# Designing a minibinder against a Bacteroidales acyltransferase

The target is an acyltransferase from Bacteroidales.

Target sequence: MGEHWTKASGVVIQNPQCIFFGCDVGIGKNTYFIPIVEHLGNKYSPKITVGDGTWIGIRNSFAAIHGITIGKNVLFAGYVHVTDHSHGYEDINMPISKQPLISKGPVIIEDECWLGFSCEILSGVHIGRHSIIAARAVVTKDVPPYSIVAGNPARIVKKYNFETNKWERN

Starting binder sequence: GSSARVRFVFEFEVRQPDGKTSKETIEVEVPEKDAKYNKALEQALQELGAQLKEKGIPSNSQVRIIRLLSSERLN

Predicted complex (target, then binder):
């Protein structure tokens, strides 16, 4: 019972108190969970949540200052990167490495999504239920449910049509 | 009343930013009805996080999950 979690060896975590897992979650080795609680004197209270039945492949990364919420039965291939922040860059009189982190808000990945190999999900993105992120896509904007997005920056390429019961080009 | 409890023992590696590493063993007990690997692991991670904070270990230290060393029913 709950045995699908049997191989979390090699998973790397910062601030483990910030991470919450559902039942029957599988996580591949060398996946990183990086909730950041302090940076350049600023304090954060991040939360990373992984819902029931979600499978996460090898070498993924999840970095958060606000939050990353992953729903139930989500499928991550390998080398997927999710971040809810970036370095600030607006002040040209300060090295970027010394500027405070900025964020467009938490990342939400709803139930039953499939995130393809080596895709990236950026700050503030909400991915709707049962949507597919193509391999190597860079998602900078919300994705509606039952949609397939591809490219850098990602664009919708198909939507599921419930009247015809088919994935149709957008 | 009396209900069975299960003891889980996890092994972790902690690596600080300066390269120092240590092995940590965290023992947790949960009621048998809640004795699932991922729930026990979550509790162990919470306990480890608290211990690292109490010891002043930097918050950007990395915790690597090594293995479940044991689980056993206690009564």
């Amino acid at each position: 019972m709950g045995e699908h979690w049997t191989k979390a060896s090699g998973v790397v975590i910062q601030n483990p108190q910030c991470i919450f897992f559902g039942c029957d979650v599988g996580i591949g080795k060398n996946t990183y969970f990086i909730p950041i609680v302090e940076h350049l004197g600023n304090k954060y209270s991040p939360k990373i949540t992984v819902g029931d039945g979600t499978w996460i492949g090898i070498r993924n990364s999840f970095a958060a200052i606000h939050g990353i919420t992953i729903g139930k039965n989500v499928l991550f291939a390998g080398y997927v990167h999710v971040t809810d922040h970036s370095h600030g860059y607006e002040d040209i009189n300060m090295p970027i490495s010394k500027q405070p982190l900025i964020s467009k808000g938490p990342v939400i990945i709803e139930d039953e999504c499939w995130l393809g190999f080596s895709c990236e999900i950026l700050s503030g993105v909400h991915i709707g239920r049962h949507s597919i992120i193509a391999a190597r896509a860079v998602v900078t904007k919300d994705v509606p449910p039952y949609s397939i997005v591809a490219g850098n920056p990602a664009r919708i390429v198909k939507k599921y049509n419930f009247e015809t019961n088919k994935w149709e080009r957008n | 009343g009396s209900s069975a409890r299960v003891r889980f023992v996890f092994e972790f590696e902690v690596r600080q930013p300066d390269g120092k590493t240590s092995k940590e063993t965290i023992e947790v007990e949960v009621p048998e009805k809640d004795a699932k690997y991922n729930k026990a692991l979550e509790q162990a991670l919470q306990e480890l996080g608290a211990q690292l904070k109490e010891k002043g270990i930097p918050s950007n230290s990395q915790v690597r999950i090594i293995r479940l060393l044991s689980s056993e029913r206690l009564n």

All structures and binding effects described here are computed estimates, and none has been tested by experiment.

## The first helix and the third strand

What does Y37M + N60S do to the starting binder? Predicted affinity falls sharply. Tyr37, in the binder's first helix, originally rests against target Trp5, while the backbone of loop residue Asn60 hydrogen-bonds to target Gln14. The mutant cannot be placed reliably on the target, and neither swap can be blamed alone.

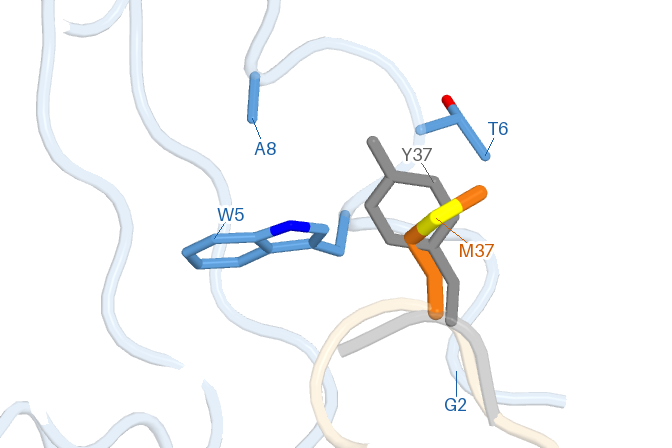
Y37M is overlaid on the earlier pose near target Trp5 and Ala8, with the old side chain gray, the new one orange and target residues blue. The close-ups each come from a single predicted structure, whose polar contacts are dashed; the text counts only contacts that most of the models share.

How about Y37I + Q62R? This pair is predicted to be very damaging, and no dependable bound structure emerges. It removes the aromatic ring beside target Trp5 and puts a long, charged side chain in the third strand, where binder Gln62 meets target Val12.

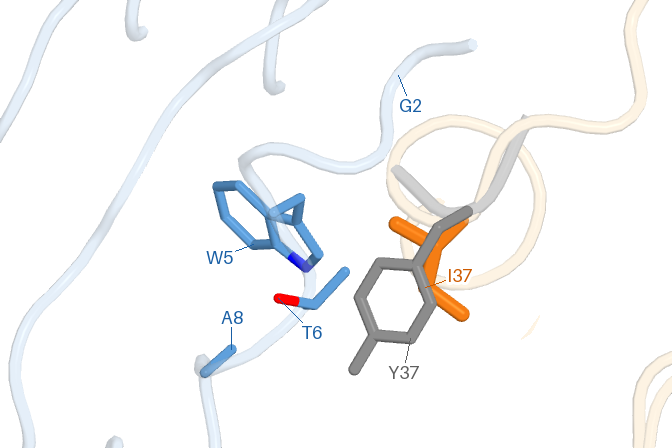
Y37I is superimposed on the earlier pose beside target Trp5 and Thr6.

What follows from Q62V + S71K? Predicted affinity rises, and this mutant becomes the current lead. Binder Val62 keeps the contact with target Val12 and adds one with Gln14. Valine's branched side chain suits a strand, which may help it settle there. Position 71, in the binder's fourth strand, has no lasting target contact before or after, so Q62V is the likelier contributor, though the pair does not prove it.

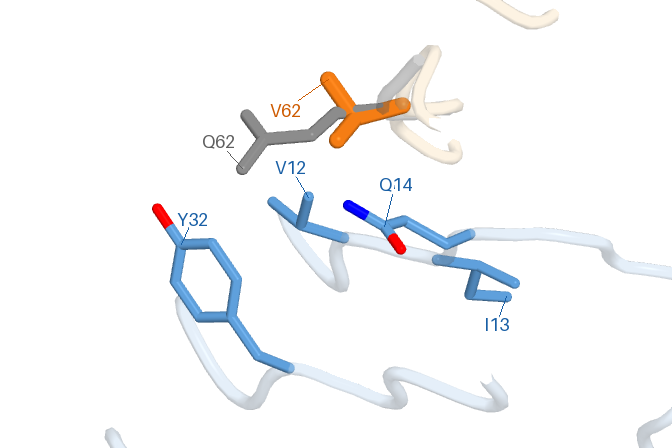
Q62V is shown with target Val12, Ile13, Gln14 and Tyr32.

What if V62A shortens that side chain? The swap is predicted to diminish binding. Alanine only grazes target Val12 and Ile13, where valine lies against Val12 and Gln14. Binder Asn38 gains a hydrogen bond to the backbone of target Gly22, but the lost packing appears to matter more.

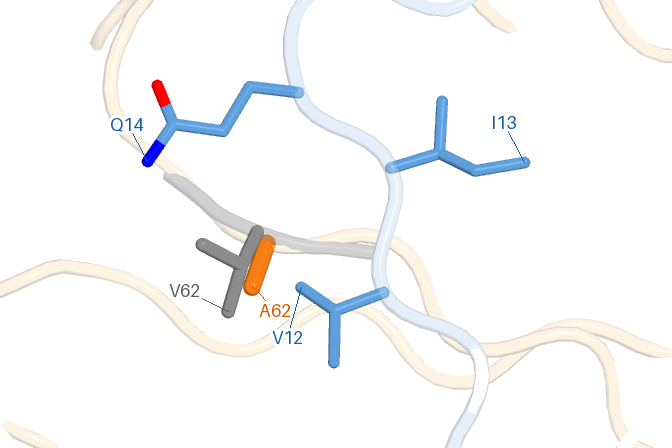
V62A appears opposite target Val12, Ile13 and Gln14.

## The helix face along target Pro16 to Val25

How does the current lead respond to N38Q + G49K? Predicted affinity decreases steeply. In the lead, binder Asn38 touches target Val25 and hydrogen-bonds to its backbone, while binder Gly49 skims Pro16 and Gln17 of the target. Larger side chains might disturb either site, but the mutant's placement is too uncertain to tell.

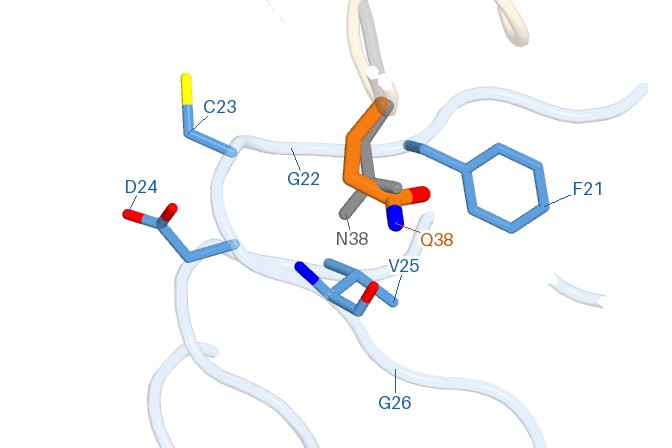
N38Q is laid over the earlier pose near target Phe21 through Gly26.

What comes of L45F + Q46K + N60D? The combination is predicted to be very harmful. In the lead, binder Leu45 nestles among target Ile13, Pro16 and Phe21, Gln46 lies against target Gln17 and Phe20, and Asn60 brushes target Gln14. The mutant adds a ring and two charges at once, and without a trustworthy bound model their effects cannot be separated.

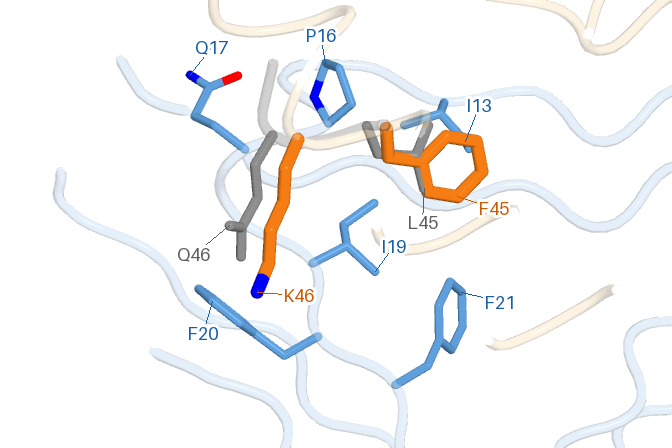
L45F and Q46K are shown among target Ile13, Pro16, Gln17, Phe20 and Phe21.

And L45F + G49M? Again predicted affinity falls a long way, with the binding arrangement unresolved. Both swaps add bulk to the helix near target Pro16, so crowding is a plausible cause.

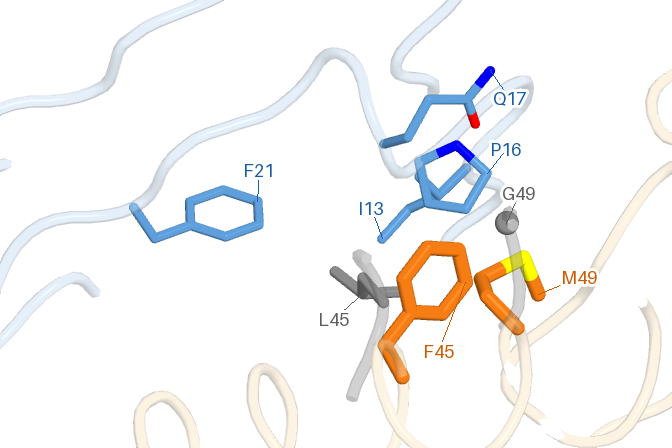
L45F and G49M appear with target Ile13, Pro16, Gln17 and Phe21.

What does L45Y do by itself? Predicted affinity decreases. Tyrosine reaches the same target residues as leucine, namely Ile13, Pro16 and Phe21. Elsewhere, however, binder Asn38 loses its packing against target Val25, Glu42 its hydrogen bond to the target's Phe21 backbone, and Arg64 its contact with target Gly10. The patch seems to accept a ring only at a cost to the surrounding fit.

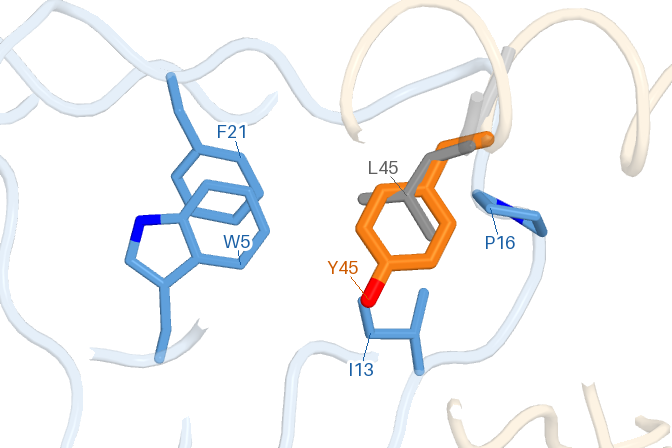
L45Y is drawn with target Trp5, Ile13, Pro16 and Phe21.

Where does Y37V + N38D + I65N take the design? It is predicted to boost binding and becomes the current lead. Binder Tyr37, which touches target Lys7 and bonds to its backbone in the previous lead, gives way to a valine that just reaches target His4. Asp38 leaves target Val25 to lie against Cys23 and hydrogen-bond to His4 and the Asp24 backbone. Binder Leu41 also gains contact with target Trp5.

There are losses too. Loop residue Ile65 gives up packing with target Ala8, Val11 and Ile13 and backbone bonds to Gly10 and Val11, and its replacement only brushes Ser9 and Val11. Binder Arg64 stops resting on target Gly10. A better-seated helix may outweigh all this, but no single swap can take the credit.

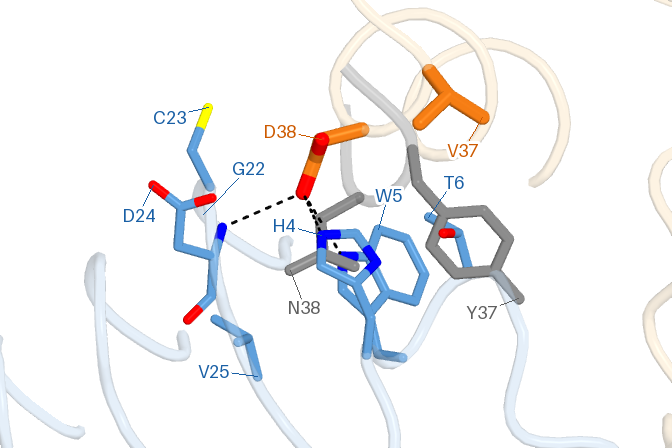
N38D and Y37V are shown near target His4, Trp5, Cys23 and Asp24.

What happens with E42N, one turn along the helix? Predicted affinity increases, and the swap is carried forward. Where Glu42 rests against target Phe20, Asn42 contacts both Phe20 and Phe21 and hydrogen-bonds to the Phe21 backbone. The shorter, neutral amide apparently fits this strand better, even though binder Gln46 loses a bond to the backbone of target Ile19.

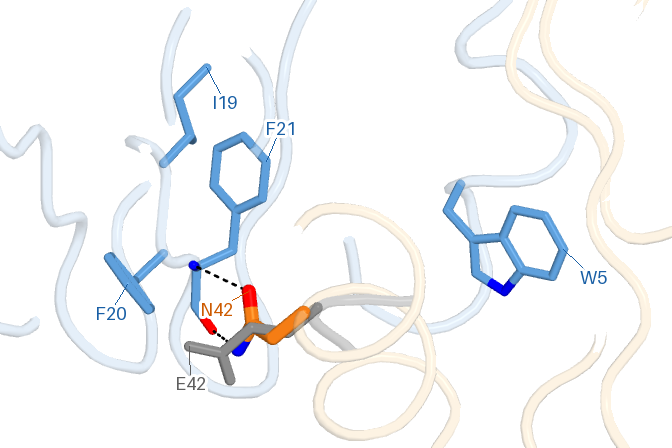
E42N appears with target Trp5, Ile19, Phe20 and Phe21.

How does D38N + S59T fare? The pair is predicted to be advantageous and joins the current lead. Binder Asp38 bonds to the backbone of target Asp24 but sits close to that residue's negative charge. Asn38 removes the likely repulsion, keeps contact with target Cys23, adds Gly22 and bonds to the Phe21 backbone instead.

In the binder's loop, Thr59 retains the backbone bond to target Asn15 and newly touches the target's Val37. Target Phe21 also gains packing from binder Leu41 while losing it from Asn42. Either swap, or both, could account for the gain.

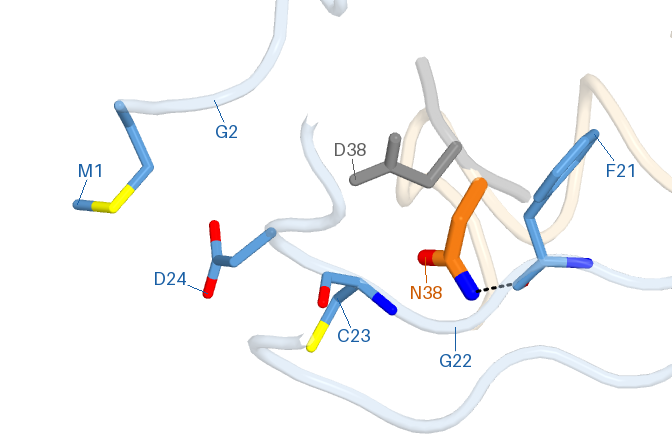
D38N is drawn beside target Phe21, Gly22, Cys23 and Asp24.

What is the effect of N42L + R64G? Predicted affinity drops sharply, and the mutant finds no convincing position on the target. Leucine cannot make a side-chain hydrogen bond to the target's Phe21 backbone as asparagine can. Binder Arg64 only grazes target Val11, but glycine could loosen the third strand, so both swaps are suspect.

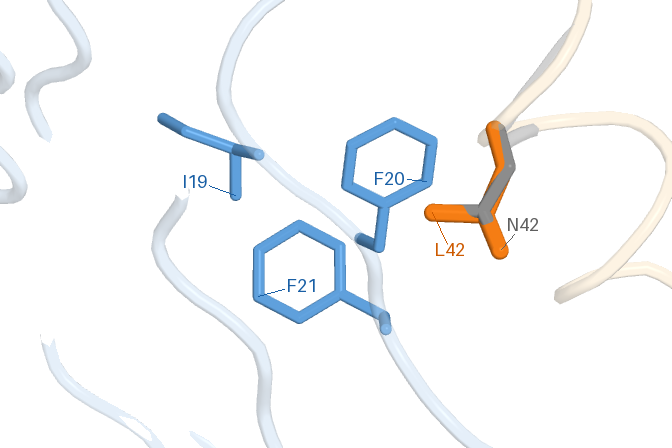
N42L is overlaid on the earlier pose next to target Ile19, Phe20 and Phe21.

What about L45S + Q46M + R64E? Together they are predicted to diminish binding greatly. The small, polar Ser45 keeps target Pro16 but loses Phe21. Met46 keeps target Phe20 but neither lies against Gln17 nor bonds to its backbone. Glu64, like the arginine, makes only glancing contact around target Val11. Binder Leu41 and Val63 also lose packing against target Phe21 and Ile13, respectively, suggesting a loosened hydrophobic center.

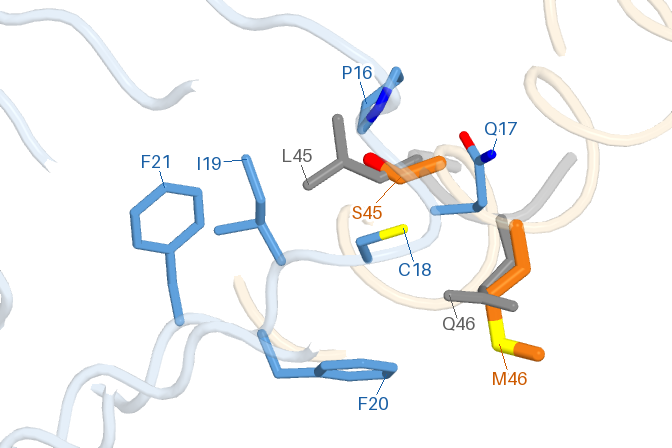
L45S and Q46M are shown along target Pro16 through Phe21.

How does L45Y + Q46S compare with the current lead? Predicted affinity falls far below it. Tyr45 adds target Ile13 to leucine's contacts, but Ser46 scarcely reaches target Gln17, losing the backbone bond there and the contact with Phe20. Binder Asn38 shifts its bond from target Phe21 to Gly22, and binder Leu41 comes away from Phe21. As before, tyrosine at 45 coincides with disruption nearby.

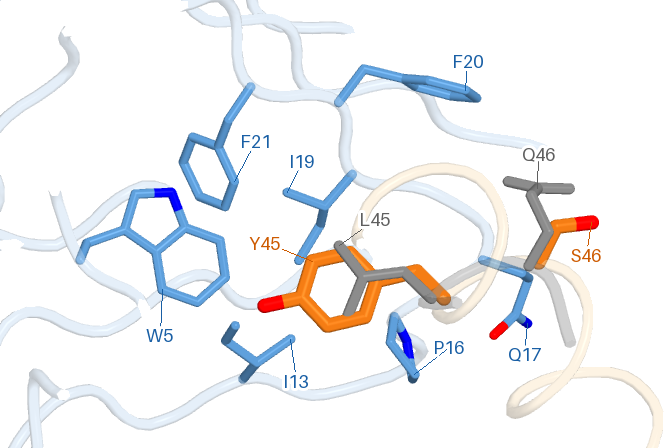
L45Y and Q46S appear with target Ile13, Pro16, Gln17, Phe20 and Phe21.

## The strand pairing around target Ile13

What does S61Y + V63M bring? It is predicted to be highly damaging. Binder Met63 preserves valine's backbone pairing with target Ile13 and its packing against Ile13 and Pro16. Loop position 61 remains only lightly in touch with target Gln14, and binder Asn65 gains a bond to the target's Gly10 backbone. These contacts do not explain the decline.

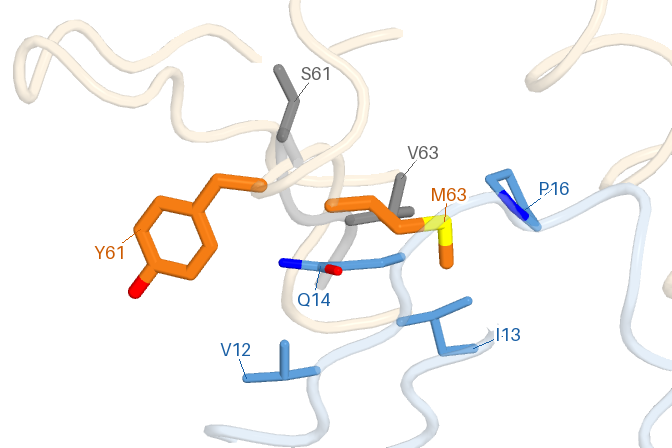
V63M and S61Y are drawn with target Val12, Ile13, Gln14 and Pro16.

How does G49N + V63Y turn out? Predicted affinity decreases greatly. Binder Asn49 now rests on target Pro16 and bonds to Gln17, while Tyr63 keeps target Pro16 and the backbone pairing but loses its packing against Ile13. Binder Leu45, Arg64 and Asn65 gain contacts with target Ile19, Val12 and Gly10, respectively. However, the binder's Thr59 and Asn60 lose their hold on target Asn15, Val37 and Gln14, so the added bulk may displace that loop.

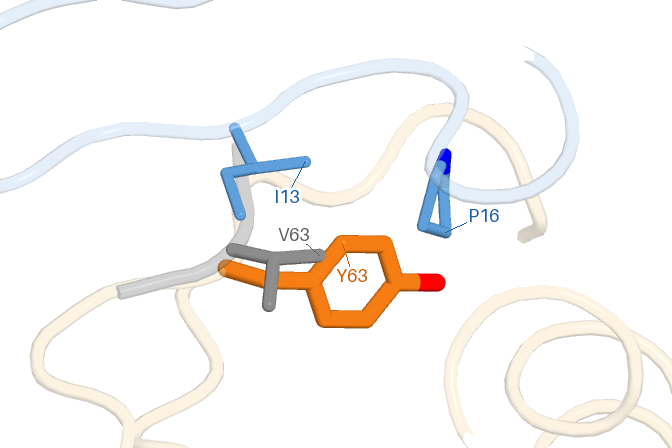
V63Y is shown beside target Ile13 and Pro16.

What difference does R64Q make? The swap is predicted to be tolerated, with essentially no change, and the current lead keeps its arginine. Arg64 only skims target Val11, and glutamine likewise skims Val11 and Val12, consistent with a minor role for this side chain.

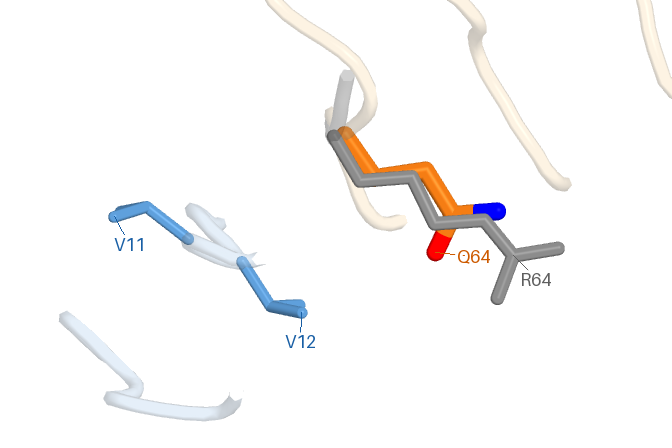
R64Q appears next to target Val11 and Val12.

## The interface as a whole

The best design overall carries Y37V + E42N + S59T + Q62V + I65N + S71K, with position 38 back at its starting asparagine. Its predicted affinity is far above the starting binder's, and its interface is modeled with confidence.

Final binder sequence: GSSARVRFVFEFEVRQPDGKTSKETIEVEVPEKDAKVNKALNQALQELGAQLKEKGIPTNSVVRNIRLLSKERLN

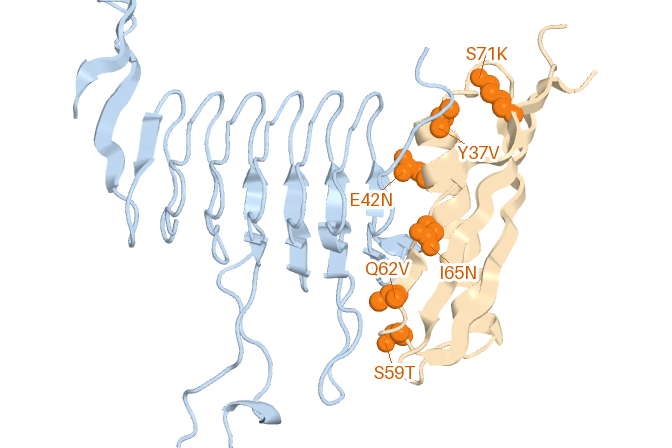
The final complex shows the target in pale blue and the binder in pale orange, with side chains that differ from the start as orange spheres.

The predictions favor a helix that combines aliphatic packing with neutral amides. Binder Val37, Leu41, Leu45 and Leu48 between them cover target Trp5, Pro16 and Phe21. Binder Asn38 and Asn42 hydrogen-bond to the target's backbone at Phe21, and Gln46 does so at Gln17 while lying against Phe20. Single swaps support asparagine over glutamate at 42 and leucine over tyrosine at 45.

Beside the helix, the models favor compact, branched side chains on the binder's strand: Val62 against target Val12 and Gln14, and Val63 against target Ile13 and Pro16 with its backbone paired to Ile13. Backbone bonds from binder Thr59 and Asn60 tie the adjoining loop to target Asn15 and Gln14, while position 64 accepts arginine or glutamine.

The predictions discourage aromatic rings at binder position 45 and trimming 62 to alanine. On the weaker evidence of combined swaps, they also argue against serine at 45, replacing Gln46, leucine at 42, larger side chains at 49 or 63, and a negative charge close to target Asp24.